Scientist: How does a binder grip a mostly helical surface where hydrophobic side chains lie among charged ones? That is the problem posed by this site on the oligopeptidase A N-terminal domain-containing protein from Pentapetalae.

The target is: MASEDNPLLADFNFPPYDVIEAKHVSPGIRSLLKKLEIDLVELETTVEPTWPKLVEPLERIIDRLSVVWGMVNHLNAVKDSPELRSAIKDVQPDKVDFQLRLSHSKPIYDAFKAIQESSDWETLTDARKRVVEG

The starting binder, a nanobody, is: QVQLQESGGGLVQPGGSLRLSCAASGFTIIDGYMYWVRQAPGEGREWVSVIEKNSDDTYYADSVKGRFTIARDNVKNTLYLLMDSLKSDDTAVYYCAALVYDDEDKMYNQHWGQGTQVTVSS

The two are predicted to dock like this:
Amino acid sequence: MASEDNPLLADFNFPPYDVIEAKHVSPGIRSLLKKLEIDLVELETTVEPTWPKLVEPLERIIDRLSVVWGMVNHLNAVKDSPELRSAIKDVQPDKVDFQLRLSHSKPIYDAFKAIQESSDWETLTDARKRVVEG
Amino acid sequence: QVQLQESGGGLVQPGGSLRLSCAASGFTIIDGYMYWVRQAPGEGREWVSVIEKNSDDTYYADSVKGRFTIARDNVKNTLYLLMDSLKSDDTAVYYCAALVYDDEDKMYNQHWGQGTQVTVSS
Repeated sequence: MASEDNPLLADFNFPPYDVIEAKHVSPGIRSLLKKLEIDLVELETTVEPTWPKLVEPLERIIDRLSVVWGMVNHLNAVKDSPELRSAIKDVQPDKVDFQLRLSHSKPIYDAFKAIQESSDWETLTDARKRVVEG
Repeated sequence: QVQLQESGGGLVQPGGSLRLSCAASGFTIIDGYMYWVRQAPGEGREWVSVIEKNSDDTYYADSVKGRFTIARDNVKNTLYLLMDSLKSDDTAVYYCAALVYDDEDKMYNQHWGQGTQVTVSS
């Protein structure tokens, strides 16, 4: 069930909580993590220490995971079930492994350090500086 | 010292095939994220394909899916890219790359080969 048919991965203005079921969680999260791994490799391949080439694509990766994982947590909060809890336990290690992989990427780490050391650092807004530092 | 050495590039007609090789030393190839990147004249780098560490899971850019195959030979410590149905748009320098965990800095470090030229021309 790692397909574009999974409602957890659908593109929408409102989360489709009435059609998302526990059976969608494991295959949906695993499919998402595969897509995000590809995006991360692409970023590592082409990274430059500038806002458009580093921060924007990295934010898209992080935000996509946060939105989908947030939908899973919300569903769990409003419709708790043994099946949903089991699905979450099943995929949470994979999600955590991706986050650790991302946080330990030397090319990304070096690009953030280069932004902080660049002449452009002093012109960034406080919000953008917090993204670089975080 | 991690080193990656590509070979197998050359001139080929449209519709033809090539096999690129990347000999790795200084680490065991199955322990790395191994991938191919290409760069056409005047263009930025474009990732082509990746094979995950400790896995047979492979991924391809849409532009090459169905035509290219990435493979790993753990005995020879060599990465391959089998390219079929080549088009003029595939003309580029092809780089072997690896993301390898380093115990000293506890980071995944990126390593690049020197590249091999692939030219698809009638």

Colleague: Every structure and binding effect here is computed, and nothing is measured. Numbering runs sequentially along each chain, without an antibody scheme. Substitutions are always in the binder, and each variant is compared with the current lead, initially the starting design.

Scientist: What happens with threonine in place of Tyr35 and glutamate in place of Tyr59?

Colleague: The pair is predicted to diminish binding. In CDR1, Tyr35 rests against target Val41, while Tyr59 in CDR2 meets target Lys34 and Ile38. The variant docks differently, with Thr35 against target Phe14 and Glu59 lacking a steady partner. Neither substitution can be blamed alone.

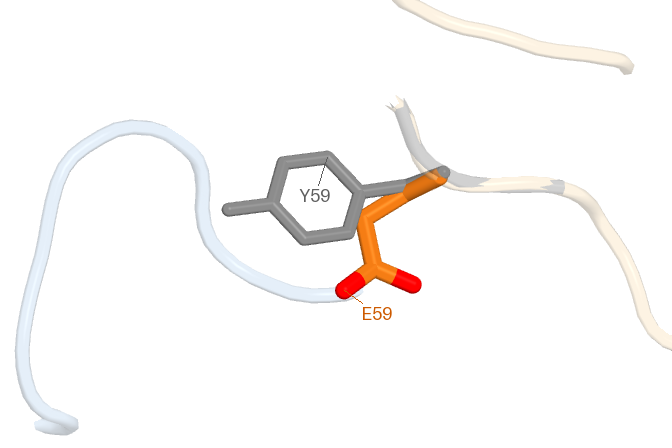
Glutamate in place of Tyr59, with the old binder laid onto the new pose and no target residue near enough to draw; close-ups show old side chains gray, new ones orange and target residues blue. In every panel, a dashed line is a polar contact in that particular model; the text goes by what most predictions agree on, which may be fewer bonds.

Scientist: And asparagine in place of Gln110?

Colleague: That is inferior by the score. Both CDR3 amides hydrogen-bond to the backbone of target Glu44 and touch target Pro107. Elsewhere, binder Tyr33 gains a hydrogen bond to target Glu37, and binder Tyr35 moves from target Val41 to Thr45, so the shorter side chain may shift the fit.

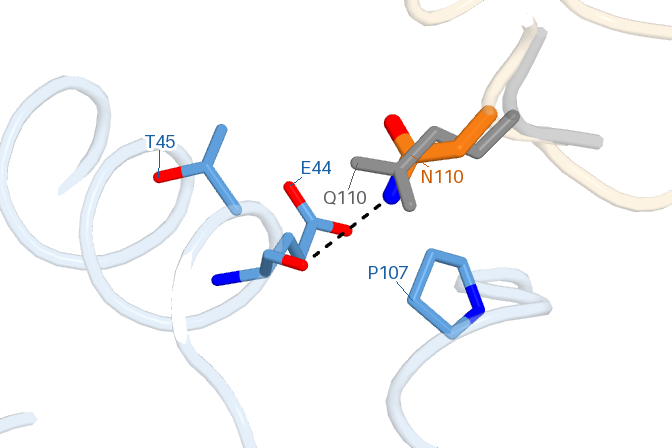
Asparagine in place of Gln110, with target Glu44, Thr45 and Pro107.

Scientist: What about leucine in place of Glu52?

Colleague: It is predicted to boost binding and joins the current lead. The CDR2 glutamate only grazes target Glu37, whereas leucine nestles against it. Removing a negative charge beside another probably helps.

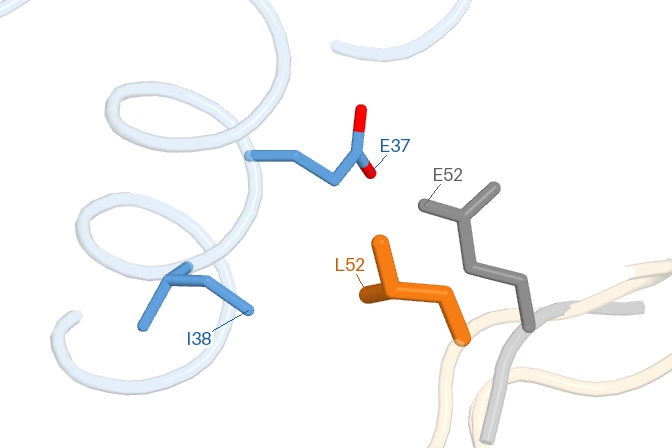
Leucine in place of Glu52, with target Glu37 and Ile38.

Scientist: Valine in place of Ile29?

Colleague: Predicted binding is essentially unchanged. Neither side chain at this CDR1 position keeps contact with the target, and Ile29 stays.

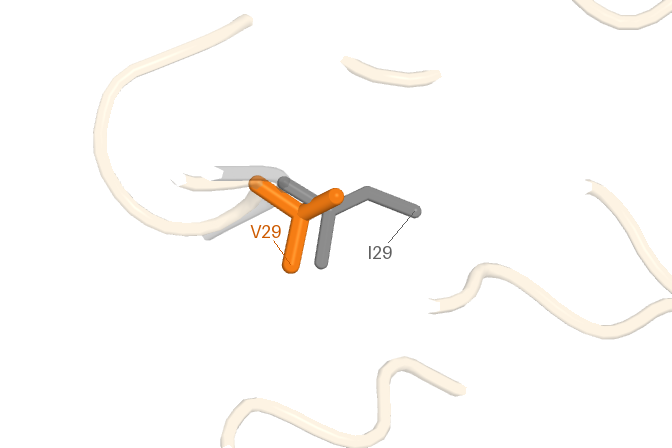
Valine in place of Ile29, with no target residue close enough to draw.

Scientist: How do phenylalanine in place of Tyr33 and serine in place of Asp105 fare?

Colleague: They are about level by the score and are not kept. In CDR1, either ring lies against target Glu37 and Arg101, suggesting the hydroxyl is dispensable. In CDR3, target Lys106 loses both its faint contact with binder position 105 and its packing with binder Asn109.

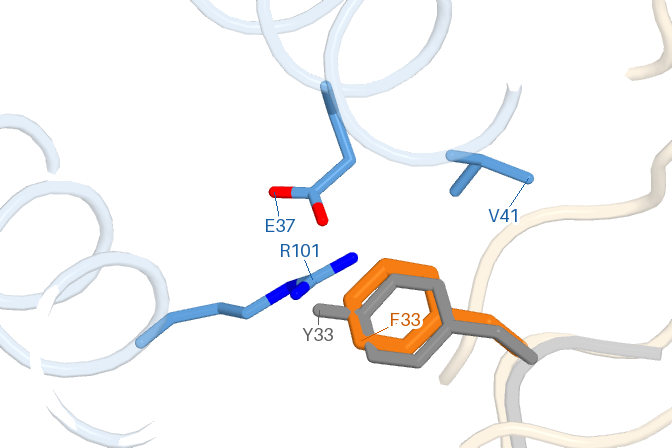
Phenylalanine in place of Tyr33, with target Glu37, Val41 and Arg101.

Scientist: And histidine in place of both Tyr33 and Met107?

Colleague: The prediction hardly moves, so the current lead stands. His33 hydrogen-bonds to target Glu37 and trades target Arg101 for Val41. In CDR3, His107 retains methionine's contacts with target His104 and Lys106 but loses target Tyr109, while binder Leu99 picks up target Glu44. Gains and losses may cancel.

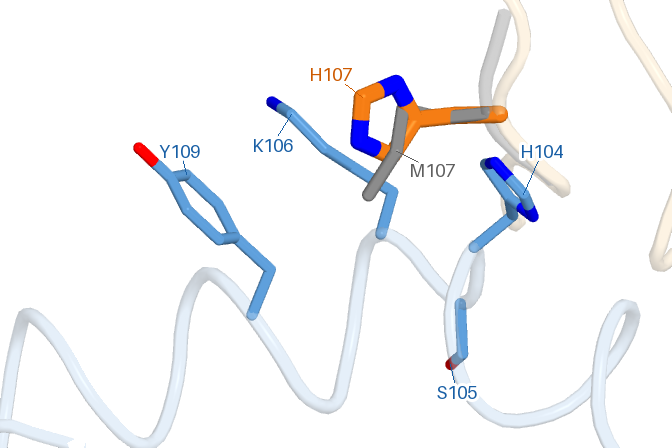
Histidine in place of Met107, with target His104, Ser105, Lys106 and Tyr109.

Scientist: What of asparagine in place of Asp31 with arginine in place of Val100?

Colleague: This variant is superior by the score, and both substitutions carry forward. Neither position steadily touches the target before or after, so contacts don't explain it. A more positive binder might suit the site's glutamates, but the two contributions cannot be separated.

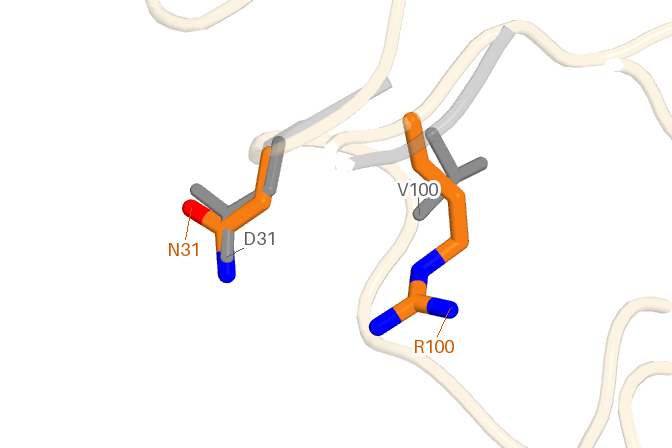
Asparagine in place of Asp31 and arginine in place of Val100, with no target residue in drawing range.

Scientist: Tryptophan in place of Tyr35?

Colleague: Binding is predicted to diminish. Tryptophan keeps the contact with target Val41 and even adds a hydrogen bond to target Thr45. The contacts offer no clear cause, though the larger ring may fit less comfortably.

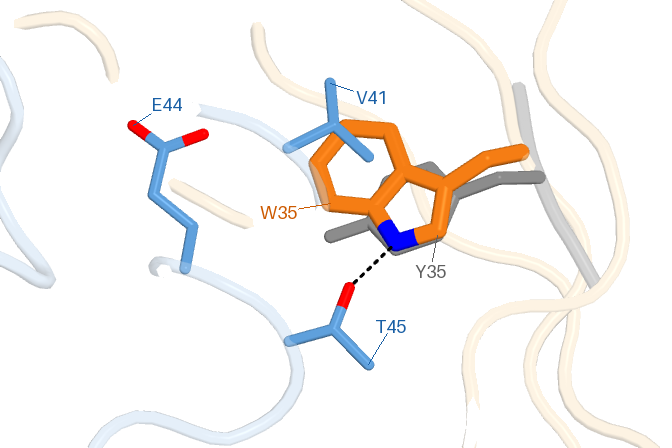
Tryptophan in place of Tyr35, with target Val41, Glu44 and Thr45.

Scientist: What about glutamine in place of the binder's Lys106 and aspartate in place of Tyr108?

Colleague: That variant is far inferior by the score, with no reliable docking arrangement. In the current lead, binder Lys106 merely brushes target His104, but Tyr108 lies against target Arg101 and His104 and forms backbone-to-backbone hydrogen bonds with target His104 and Lys106. Losing the ring plausibly unsettles that pairing, although the glutamine may contribute.

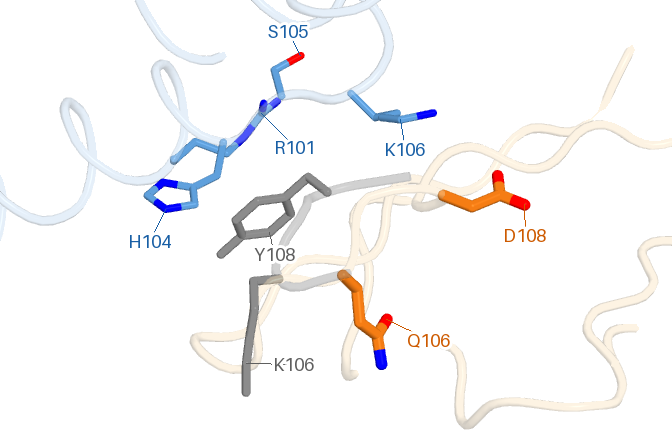
Aspartate in place of Tyr108 and glutamine in place of Lys106, laid onto the earlier pose, with target Arg101, His104, Ser105 and Lys106.

Scientist: Threonine in place of Met107?

Colleague: It is predicted to diminish binding. Methionine reaches target His104, Lys106 and Tyr109, whereas threonine, probably too short, only skims the first two. Binder Asn109 also loses target Lys106. New contacts from binder Trp47 and Trp112 to target Glu42 and Thr45, respectively, apparently don't compensate.

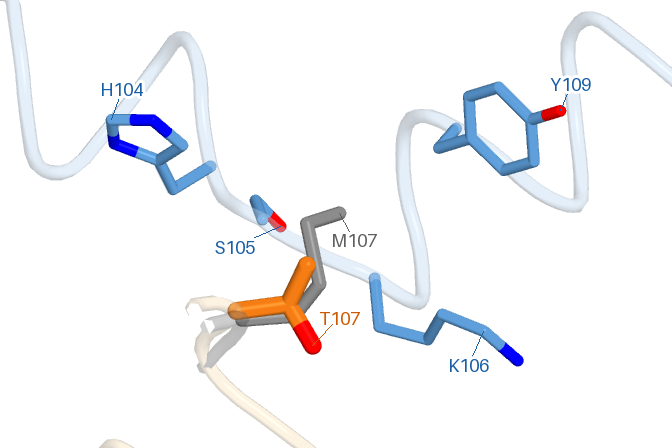
Threonine in place of Met107, with target His104, Ser105, Lys106 and Tyr109.

Scientist: And arginine in place of the binder's Lys106?

Colleague: By the score it is roughly a tie, so lysine stays. Either side chain makes only glancing contact with target His104. A new hydrogen bond from binder Arg45 to the backbone of target Thr45 brings no evident advantage.

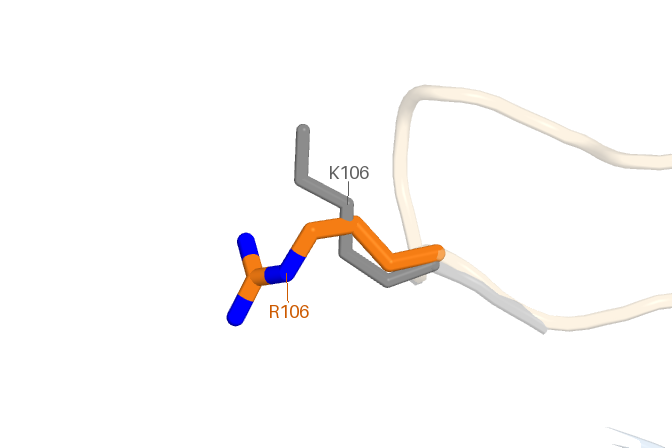
Arginine in place of binder Lys106, with no target residue near enough to show.

Scientist: Phenylalanine in place of Tyr59?

Colleague: Predicted binding holds steady, and tyrosine is retained. Both rings sit against target Ile38, with phenylalanine also meeting target Lys34. The ring seems to matter more than its hydroxyl.

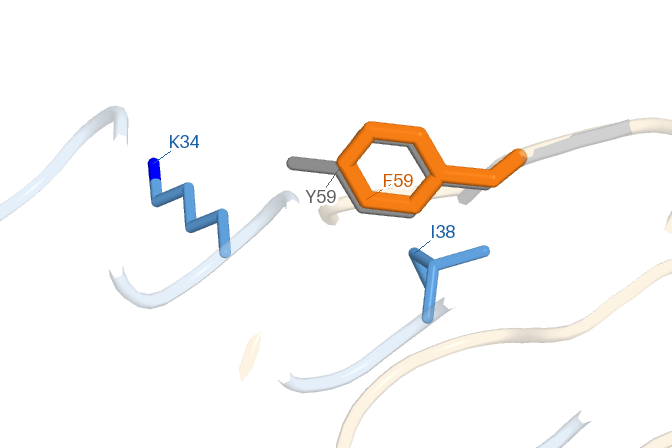
Phenylalanine in place of Tyr59, with target Lys34 and Ile38.

Scientist: What does lysine in place of Leu52 do?

Colleague: It comes out inferior by the score. Leucine touches target Glu37 only lightly in the current lead, but lysine finds no steady partner despite its complementary charge. Binder Trp47 and Leu99 gain packing, yet binder Tyr33 loses its hydrogen bond to target Glu37, and binder Asp57 its salt bridge to target Lys34. Those polar losses may outweigh the gains.

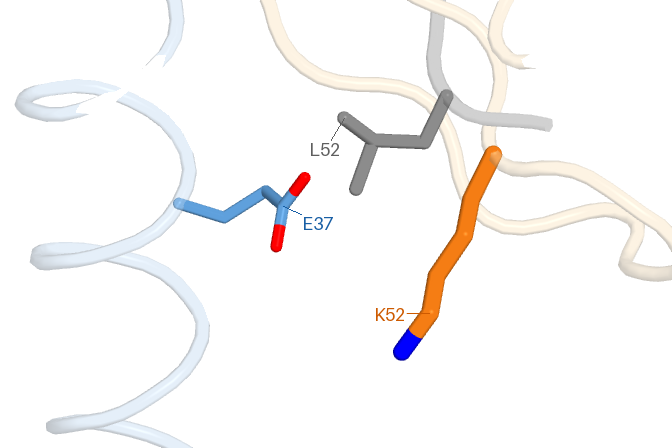
Lysine in place of Leu52, with target Glu37.

Scientist: How about lysine in place of Tyr33 with arginine in place of Tyr59?

Colleague: Together they are predicted to diminish binding sharply, leaving no trustworthy pose. Tyr33 had hydrogen-bonded to target Glu37 and lain against it and target Arg101, while Tyr59 covered target Ile38. Flexible, charged chains probably replace those flat surfaces poorly, though their separate effects are unknown.

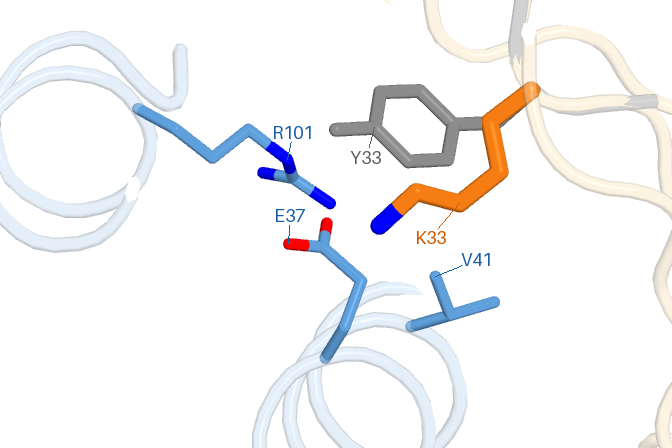
Lysine in place of Tyr33, laid onto the earlier pose, with target Glu37, Val41 and Arg101.

Scientist: Arginine in place of Gln110?

Colleague: By the score, this one is inferior. Arginine preserves both the hydrogen bond to the backbone of target Glu44 and the packing against target Pro107, so the contacts leave the decline unexplained.

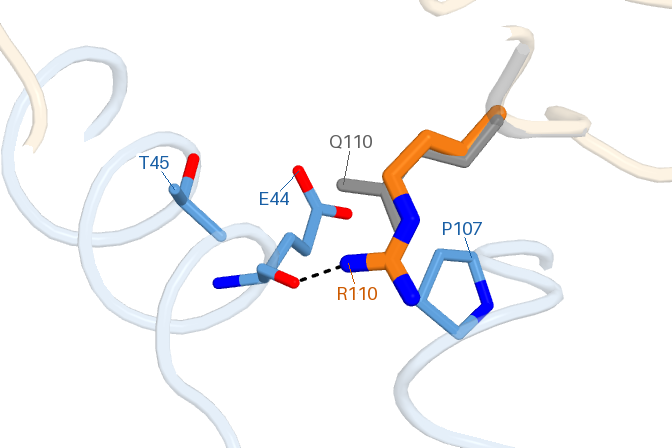
Arginine in place of Gln110, with target Glu44, Thr45 and Pro107.

Scientist: And lysine in place of Leu99?

Colleague: Binding is predicted to diminish greatly, and the binder cannot be placed with confidence. This CDR3 leucine leans on target Pro107, and putting a charge against that nonpolar ring is probably costly.

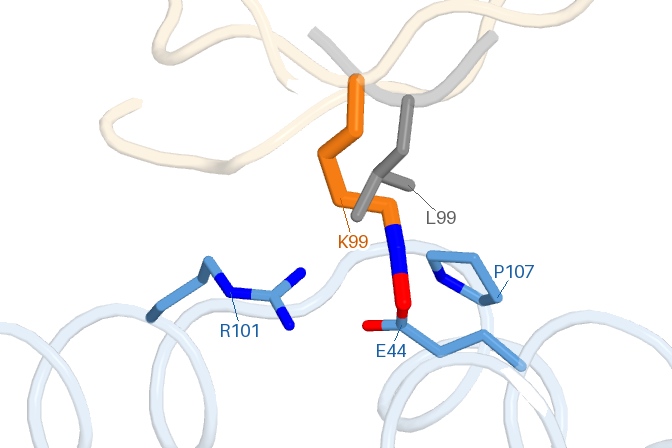
Lysine in place of Leu99, with target Glu44, Arg101 and Pro107.

Scientist: Isoleucine in place of Leu99?

Colleague: That is predicted to boost binding, and it enters the current lead. The side chain's contact moves from target Pro107 to Glu44, and binder Tyr33 gains target Val41. Branching nearer the backbone may improve the fit while keeping the position hydrophobic.

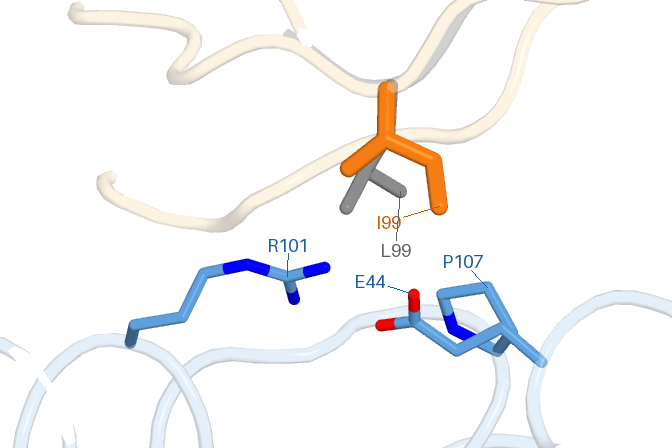
Isoleucine in place of Leu99, with target Glu44, Arg101 and Pro107.

Scientist: What about aspartate in place of Tyr33?

Colleague: It is markedly inferior by the score, and no dependable pose emerges. Tyrosine spans target Glu37, Val41 and Arg101, hydrogen-bonding to the glutamate. Aspartate removes that broad surface and probably repels target Glu37.

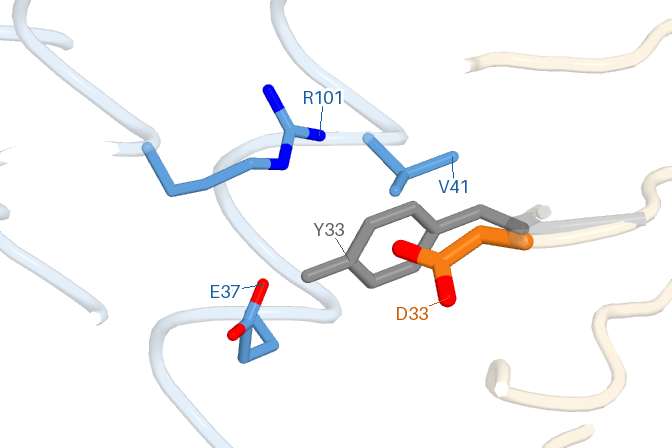
Aspartate in place of Tyr33, laid onto the earlier pose, with target Glu37, Val41 and Arg101.

Scientist: Which design is best overall?

Colleague: The one carrying Asn31, Leu52, Ile99 and Arg100. It is far superior to the start by the score, and its interface is confidently predicted.

Its sequence is: QVQLQESGGGLVQPGGSLRLSCAASGFTIINGYMYWVRQAPGEGREWVSVILKNSDDTYYADSVKGRFTIARDNVKNTLYLLMDSLKSDDTAVYYCAAIRYDDEDKMYNQHWGQGTQVTVSS

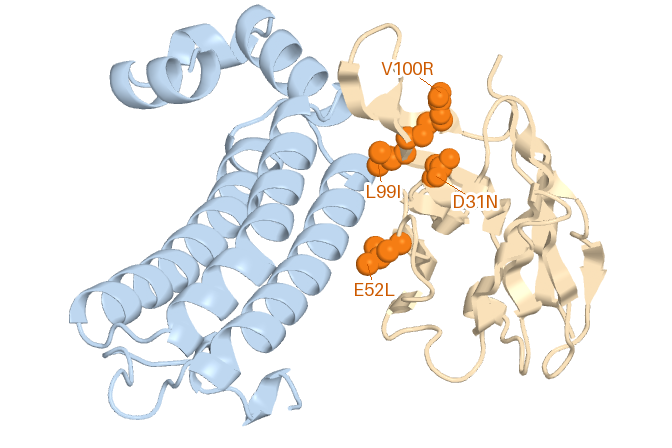
The final complex, with the target pale blue, the binder pale orange and side chains that differ from the start as orange spheres.

Scientist: So what does this target want from a binder?

Colleague: The predictions favor rings along the target helix bearing Glu37, Ile38 and Val41: tyrosine or phenylalanine at binder positions 33 and 59, and tyrosine over tryptophan at 35. Binder Val37, Trp47 and Val50 add packing, and binder Asp57 pairs with target Lys34.

In CDR3, they favor isoleucine at 99, a side chain with methionine's reach at 107, Tyr108 with its backbone pairing, and glutamine over asparagine or arginine at 110. Leucine is preferred to either charge at binder position 52, and Asn31 with Arg100 is favored as a pair away from the contacts.

They argue most strongly against putting charges where the binder packs, particularly at 33 and 99, and probably at 108. Even this target's charged residues appear to serve largely as surfaces to pack against.